Mutations in a nanobody modelled against a Pseudomonas PII-like signaling protein

The target is a PII-like signaling protein from Pseudomonas: MNGFQLTFFTEQSTNYQHLPLGEWLVDFAKRQGVLGATLVSGTEGLDHLGHLHTAHFLSGADHPVTVTISTDEIGCDRLLEALAKESFSLSHIKLPIEYGRVGQAKN

The starting nanobody, numbered sequentially along its chain, is: QVQLVESGGGLVQPGGRLRLSCAASGFTSEIDAMQWYRQSPGTERELVAAITINTGDTDYGDSVKGRFTISRDNAKTTVYLEMNSLKPEDTATYYCSAIVDFRRYWGRGTQVTVSS

The predicted pose of the binder on its target:
Amino acid sequence: MNGFQLTFFTEQSTNYQHLPLGEWLVDFAKRQGVLGATLVSGTEGLDHLGHLHTAHFLSGADHPVTVTISTDEIGCDRLLEALAKESFSLSHIKLPIEYGRVGQAKN
Amino acid sequence: QVQLVESGGGLVQPGGRLRLSCAASGFTSEIDAMQWYRQSPGTERELVAAITINTGDTDYGDSVKGRFTISRDNAKTTVYLEMNSLKPEDTATYYCSAIVDFRRYWGRGTQVTVSS
Repeated sequence: MNGFQLTFFTEQSTNYQHLPLGEWLVDFAKRQGVLGATLVSGTEGLDHLGHLHTAHFLSGADHPVTVTISTDEIGCDRLLEALAKESFSLSHIKLPIEYGRVGQAKN
Repeated sequence: QVQLVESGGGLVQPGGRLRLSCAASGFTSEIDAMQWYRQSPGTERELVAAITINTGDTDYGDSVKGRFTISRDNAKTTVYLEMNSLKPEDTATYYCSAIVDFRRYWGRGTQVTVSS
């Protein structure tokens, strides 16, 4: 199966419509009909100067957060069109993927 | 056997109304959301309406807002599309869609034709 993986980058402290933006994004993506969405909160990040940033170093409230969304082609176009209407701006990566199931399934 | 079965399509005059149904069967996992899409020959499928099955939250394409309503039955196995104030531009094959267990499933579609 061919599809796309979208990865969005935000922080724990960033909010939108009374929710942490990462959580809002997962809920929004589900309504738009994506294959799956995962929110990951990091404890450390390395900046472009090679400086290490951690939750305890950055006062704990500003963990890096990524939201990874797996879509088929229709879901990807729908999600990006819908997000373009929102009032925030997010960096994202779009990767073409091949997805499937493994193991012995009878369906 | 996983199935989505649409019904309720037909020929209707402009300004008329129709109600589409989509019955889901054979799914062993919970269905998170169901959607209606439509497609005319030579065009890409267009989202018409979506519903989150557990919460009842809905979303609509801009071209149908205020005219169409998506809903679900109490058993959460059937979704409906109430189509009011139909226009010739609404003529399309209407497809039901669901995402379950990392896959998108489609119904076979039902034709809606709006013509005098």

All structures and effects described here come from computation, and none from measurement.

The first variant, D57E+F102H, is computed to be unfavorable. In the starting nanobody, Asp57 of CDR2 grazes the target's Arg31, while Phe102 of CDR3 rests on the target's Leu35 and Ser70. The variant has no reliable pose. Histidine may be too polar beside a leucine, but either mutation could be responsible, and the starting design remains the template.

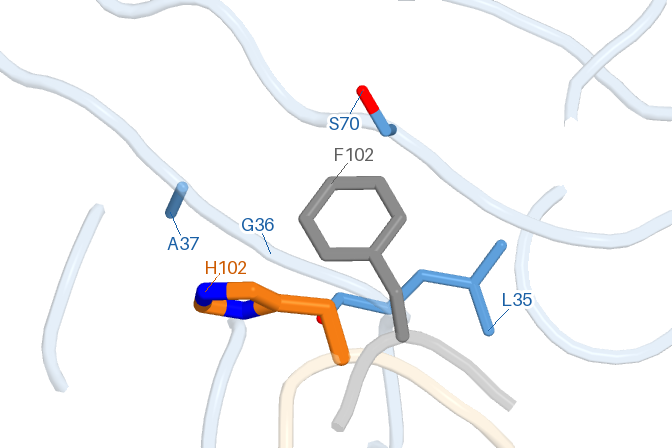
F102H overlaid on the template's pose near Leu35 and Ser70, with the old side chain gray, the new one orange and target residues blue. Here and below, any dashes link polar atoms that lie close in one sampled model; the text goes by what most predictions agree on, which may be fewer bonds.

A33Y is also predicted to be harmful. Ala33 in CDR1 only brushes the target's Lys30, and with tyrosine there the nanobody cannot be placed confidently. There is probably too little room for a ring.

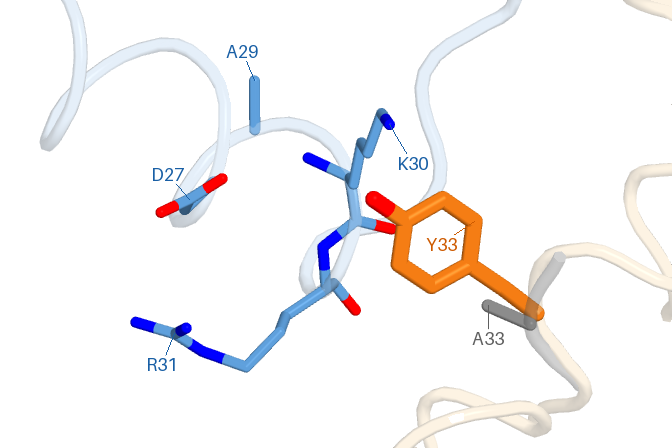
A33Y overlaid on the template's pose, with target Asp27, Lys30 and Arg31.

With T58R, the modelled interface improves. Thr58 in CDR2 has no lasting contact, and arginine merely skims the target's Arg31, so the benefit seems indirect. The nanobody's Gln35 gains a hydrogen bond to the Arg31 backbone, and its Thr52 also bonds to that arginine. In CDR3, Arg104 settles against the target's Ile74, although Phe102 leaves the target's Ser70. This variant becomes the template.

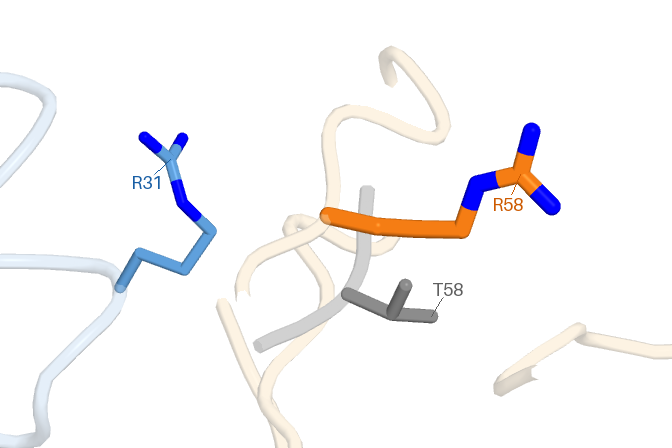
T58R beside target Arg31.

T28I+A50G+R103H is computed to be unfavorable. Position 28 of CDR1 stays clear of the target, glycine loosens the packing that Ala50 of CDR2 had on the target's Arg31, and histidine loses the faint touch of CDR3's Arg103 on the target's Leu35. New contacts appear, including a salt bridge from framework Glu44 to the target's Arg78. They apparently do not offset losses that include the hydrogen bonds from the nanobody's Thr52 and Asp59 to the target's Arg31 and Gln32, respectively.

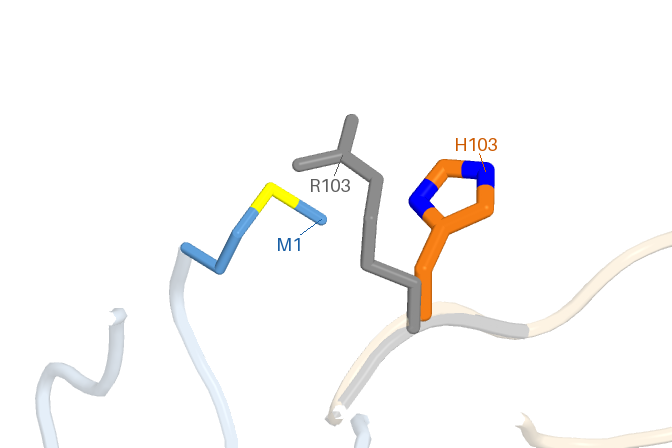
R103H with target Met1.

The modelled interface deteriorates sharply with D101Q, and no dependable pose remains. Asp101 of CDR3 lies against the target's Arg101, with which it forms a salt bridge in the starting model. Glutamine is longer and neutral, so charge, reach or both probably matter.

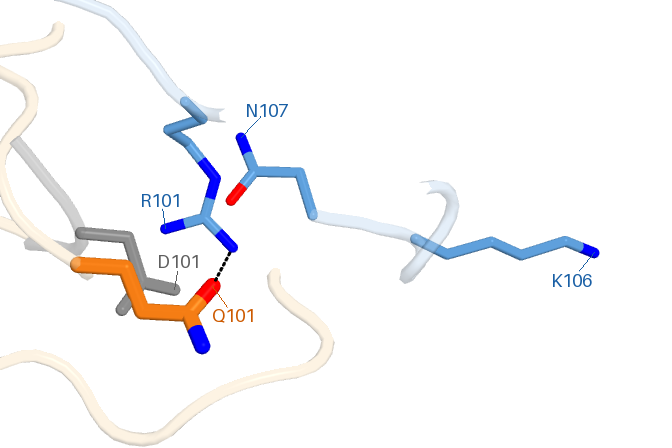
D101Q with target Arg101, Lys106 and Asn107.

D59T+I99L is predicted to be very harmful. In the template, Asp59 of CDR2 forms a salt bridge with the target's Arg31 and a hydrogen bond with its Gln32, while Ile99 of CDR3 covers the target's Gly33, Val34 and Leu35. Threonine drops the charge and leucine moves the branch point. Either could explain the uncertain placement that results.

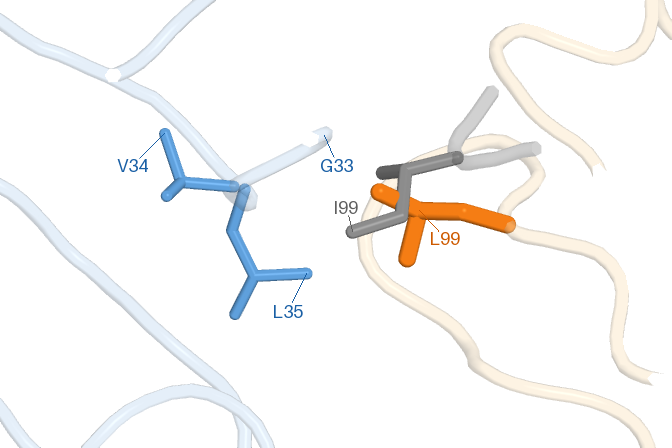
I99L with target Gly33, Val34 and Leu35.

T52Q+D57Y is computed to be strongly unfavorable too. Both CDR2 residues meet the target's Arg31, Thr52 by hydrogen bonding and Asp57 by packing. The variant finds no convincing pose, perhaps because larger side chains crowd the arginine.

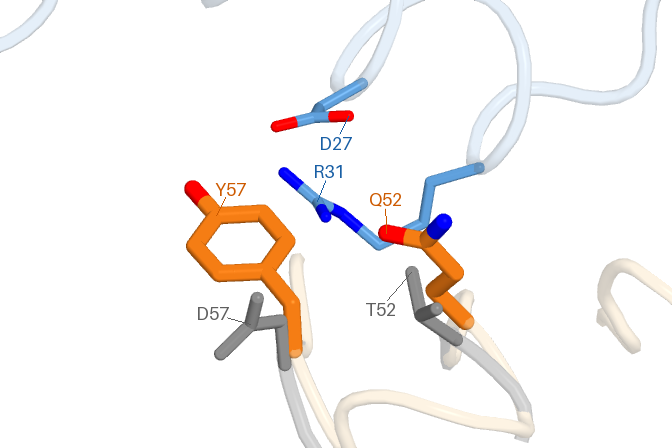
T52Q+D57Y overlaid on the template's pose, with target Asp27 and Arg31.

With T52L+D57E+R58T, the modelled interface deteriorates and the pose is again unresolved. Leucine cannot make the hydrogen bond from Thr52 to the target's Arg31, glutamate lengthens the side chain packed against it, and threonine undoes the earlier favorable mutation. Their effects cannot be separated, and the template keeps Arg58.

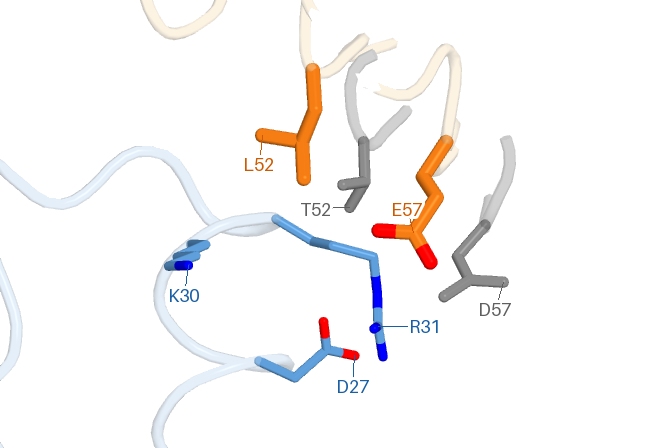
T52L+D57E with target Asp27, Lys30 and Arg31.

S29W+R103E is predicted to be helpful. Position 29 in CDR1 makes no steady contact before or after, and glutamate gives up the light touch of Arg103 on the target's Leu35. Elsewhere, framework Arg45 gains a backbone hydrogen bond with the target's Arg78, while the nanobody's Glu44 and Asp57 come near like charges, the target's Asp77 and Asp27 respectively. These contacts do not clearly explain the gain. Both mutations enter the template.

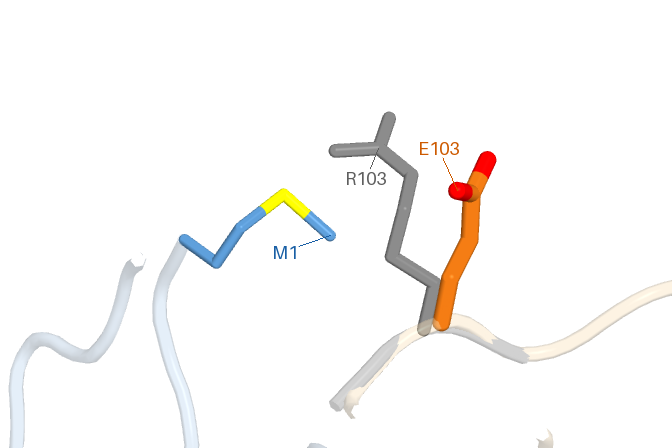
R103E with target Met1.

E30W+A50D is computed to be highly unfavorable and leaves no credible pose. Glu30 of CDR1 has no regular partner, whereas the nanobody's Ala50 fits against the target's Arg31 and Gln32. Aspartate might seem suited to an arginine, but a confined carboxylate can cost more than it returns. The tryptophan may also contribute.

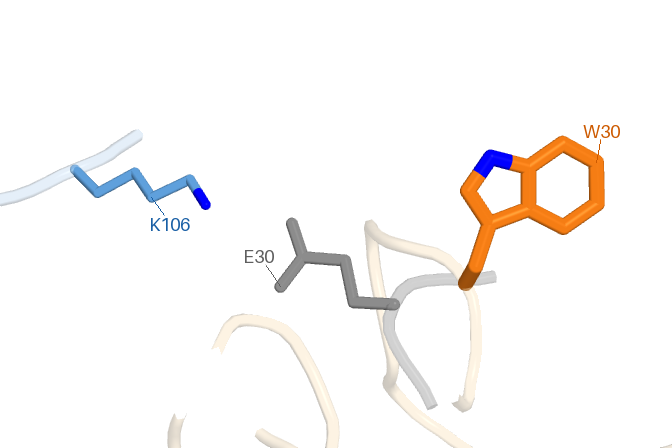
E30W overlaid on the template's pose, with target Lys106.

The modelled interface deteriorates badly with I51G+R104K, which yields no trustworthy placement. The nanobody's Arg104 hydrogen-bonds to the target's Gly33 backbone, pairs with its Asp72 and lies on its Ile74. Lysine keeps the charge but lacks the broad guanidinium group that can serve several partners. Ile51 hardly meets the target's Arg31, though glycine there could loosen CDR2.

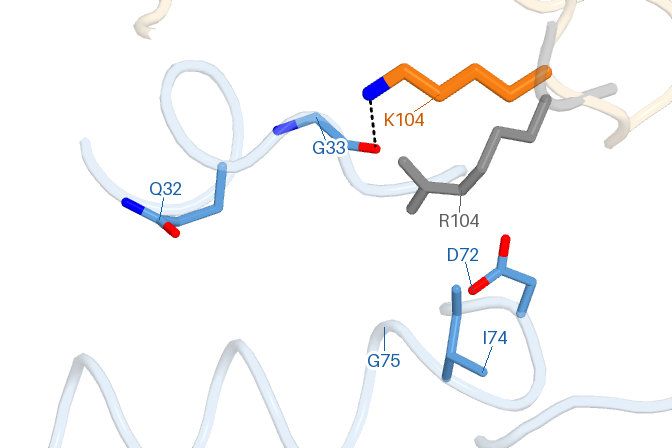
R104K with target Gly33, Asp72 and Ile74.

I51V+I99N+R104E is likewise predicted to be very harmful, with no settled pose. Valine trims a marginal CDR2 contact, and asparagine puts a polar group where Ile99 covered the target's Gly33 to Leu35. Glutamate at 104 would face the target's Asp72 with a like charge, plausibly turning attraction into repulsion.

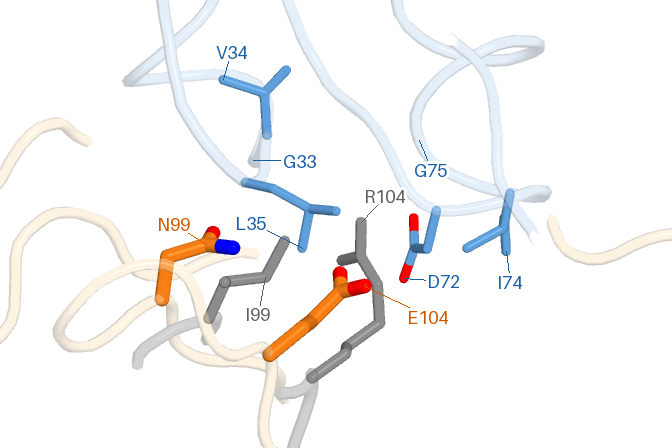
I99N+R104E overlaid on the template's pose, with target Val34, Leu35 and Asp72.

A50H+D101E+F102M is computed to be strongly unfavorable, and its position on the target is undetermined. Histidine adds bulk where Ala50 meets the target's Arg31 and Gln32. In CDR3, glutamate lengthens the acid paired with the target's Arg101, and methionine replaces a ring lightly touching the target's Leu35 and Tyr99. Crowding at position 50 is one possible cause.

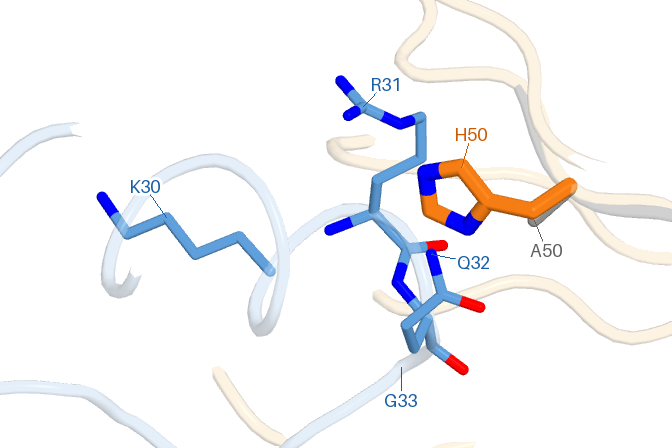
A50H overlaid on the template's pose, with target Arg31 and Gln32.

Q35Y+I51Y makes the modelled interface deteriorate severely. Gln35 of CDR1 bonds to the target's Arg31 backbone and leans on its Gln32, an arrangement that tyrosine is unlikely to reproduce. A second ring replaces Ile51 at the edge of the CDR2 contact, and no clear pose emerges.

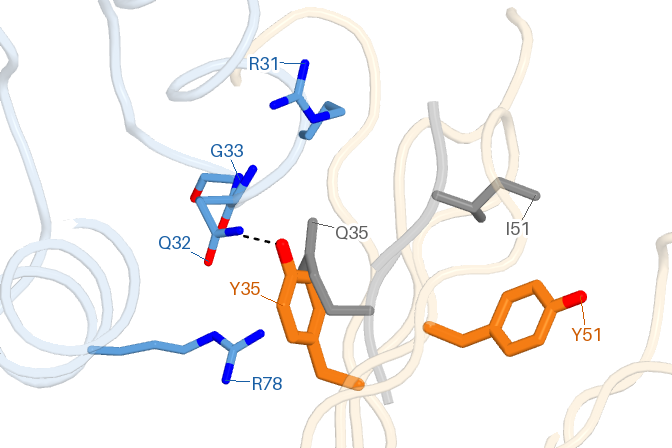
Q35Y+I51Y with target Arg31, Gln32 and Arg78.

T52Y alone is predicted to be very harmful. The nanobody's Thr52 hydrogen-bonds to the target's Arg31, and with tyrosine the complex has no well-defined geometry. Together with the glutamine and leucine variants, this suggests limited space here.

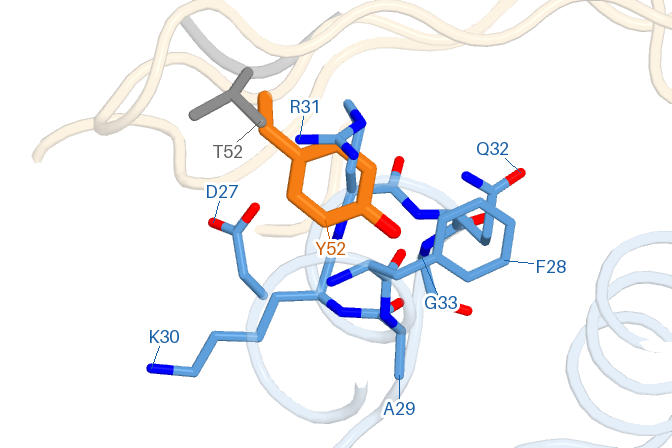
T52Y overlaid on the template's pose, with target Asp27 through Gly33.

R58T+D101N+E103R is computed to be markedly unfavorable and gives no reliable pose. It reverses two adopted mutations, at positions with little or no target contact, and neutralizes the acid that pairs with the target's Arg101. Losing that salt bridge is a plausible cause, but the reversions obscure its share.

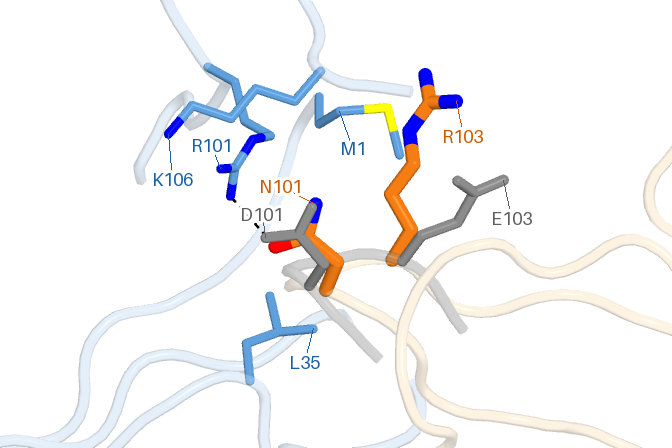
D101N+E103R with target Met1, Leu35, Arg101 and Lys106.

With T52D+D57N+F102W, the modelled interface improves. Asp52 trades threonine's hydrogen bond to the target's Arg31 for packing on it and a salt bridge with the target's Lys30. Asn57 also packs on Arg31 and removes the like charge near the target's Asp27. Trp102 spreads across the target's Leu35, Ser70 and Tyr99, where phenylalanine only grazed the leucine and tyrosine. Nearby, the nanobody's Asp101 gains a backbone hydrogen bond with the target's Arg101. Each mutation makes chemical sense, though none is tested alone, and all are kept.

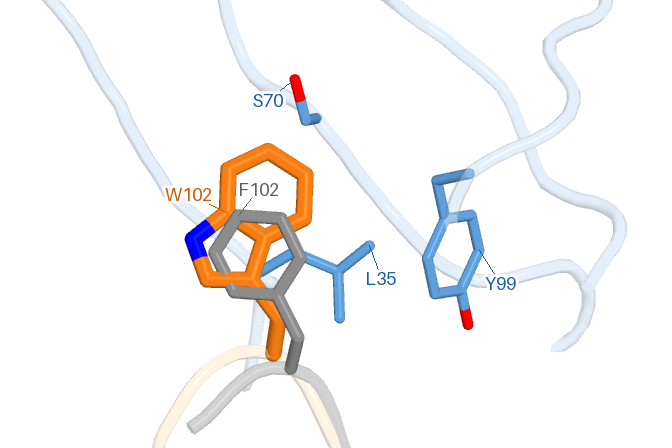
F102W with target Leu35, Ser70 and Tyr99.

That variant is the best overall, carrying S29W+T52D+D57N+T58R+F102W+R103E. It is computed to be far more favorable than the starting nanobody, although confidence in its interface is only moderate.

Its sequence is: QVQLVESGGGLVQPGGRLRLSCAASGFTWEIDAMQWYRQSPGTERELVAAIDINTGNRDYGDSVKGRFTISRDNAKTTVYLEMNSLKPEDTATYYCSAIVDWERYWGRGTQVTVSS

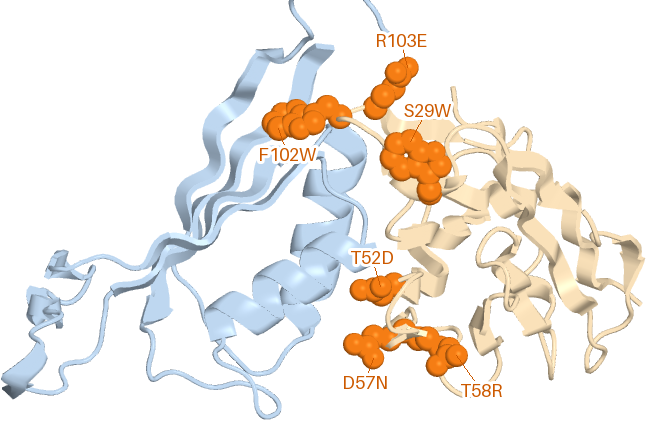
The final complex, with the target pale blue, the nanobody pale orange and side chains that differ from the start as orange spheres.

Around the target's Lys30, Arg31 and Gln32, the predictions favor compact nanobody side chains: alanine at 33 and 50, aspartate at 52 and 59, asparagine at 57, and Gln35 to bond with the backbone. In CDR3, they favor Ile99 over the target's Gly33 to Leu35, Asp101 opposite its Arg101, a large aromatic at 102 on its Leu35, Ser70 and Tyr99, and Arg104 linking its Gly33, Asp72 and Ile74. The framework completes the site, with Tyr37, Arg45, Leu47 and Trp106 around the target's Ile74 and Arg78, and Glu44 and Asp62 pairing with its Arg78 and Lys85 respectively. Arg58 and the pairing of Trp29 with Glu103 are favored too, apparently indirectly.

The predictions argue against tyrosine at nanobody positions 33 and 52 and against glutamine at 101. Less certainly, since these mutations come in combinations, they discourage larger side chains at 35, 50 and 57 and even conservative replacements of Ile99 or Arg104.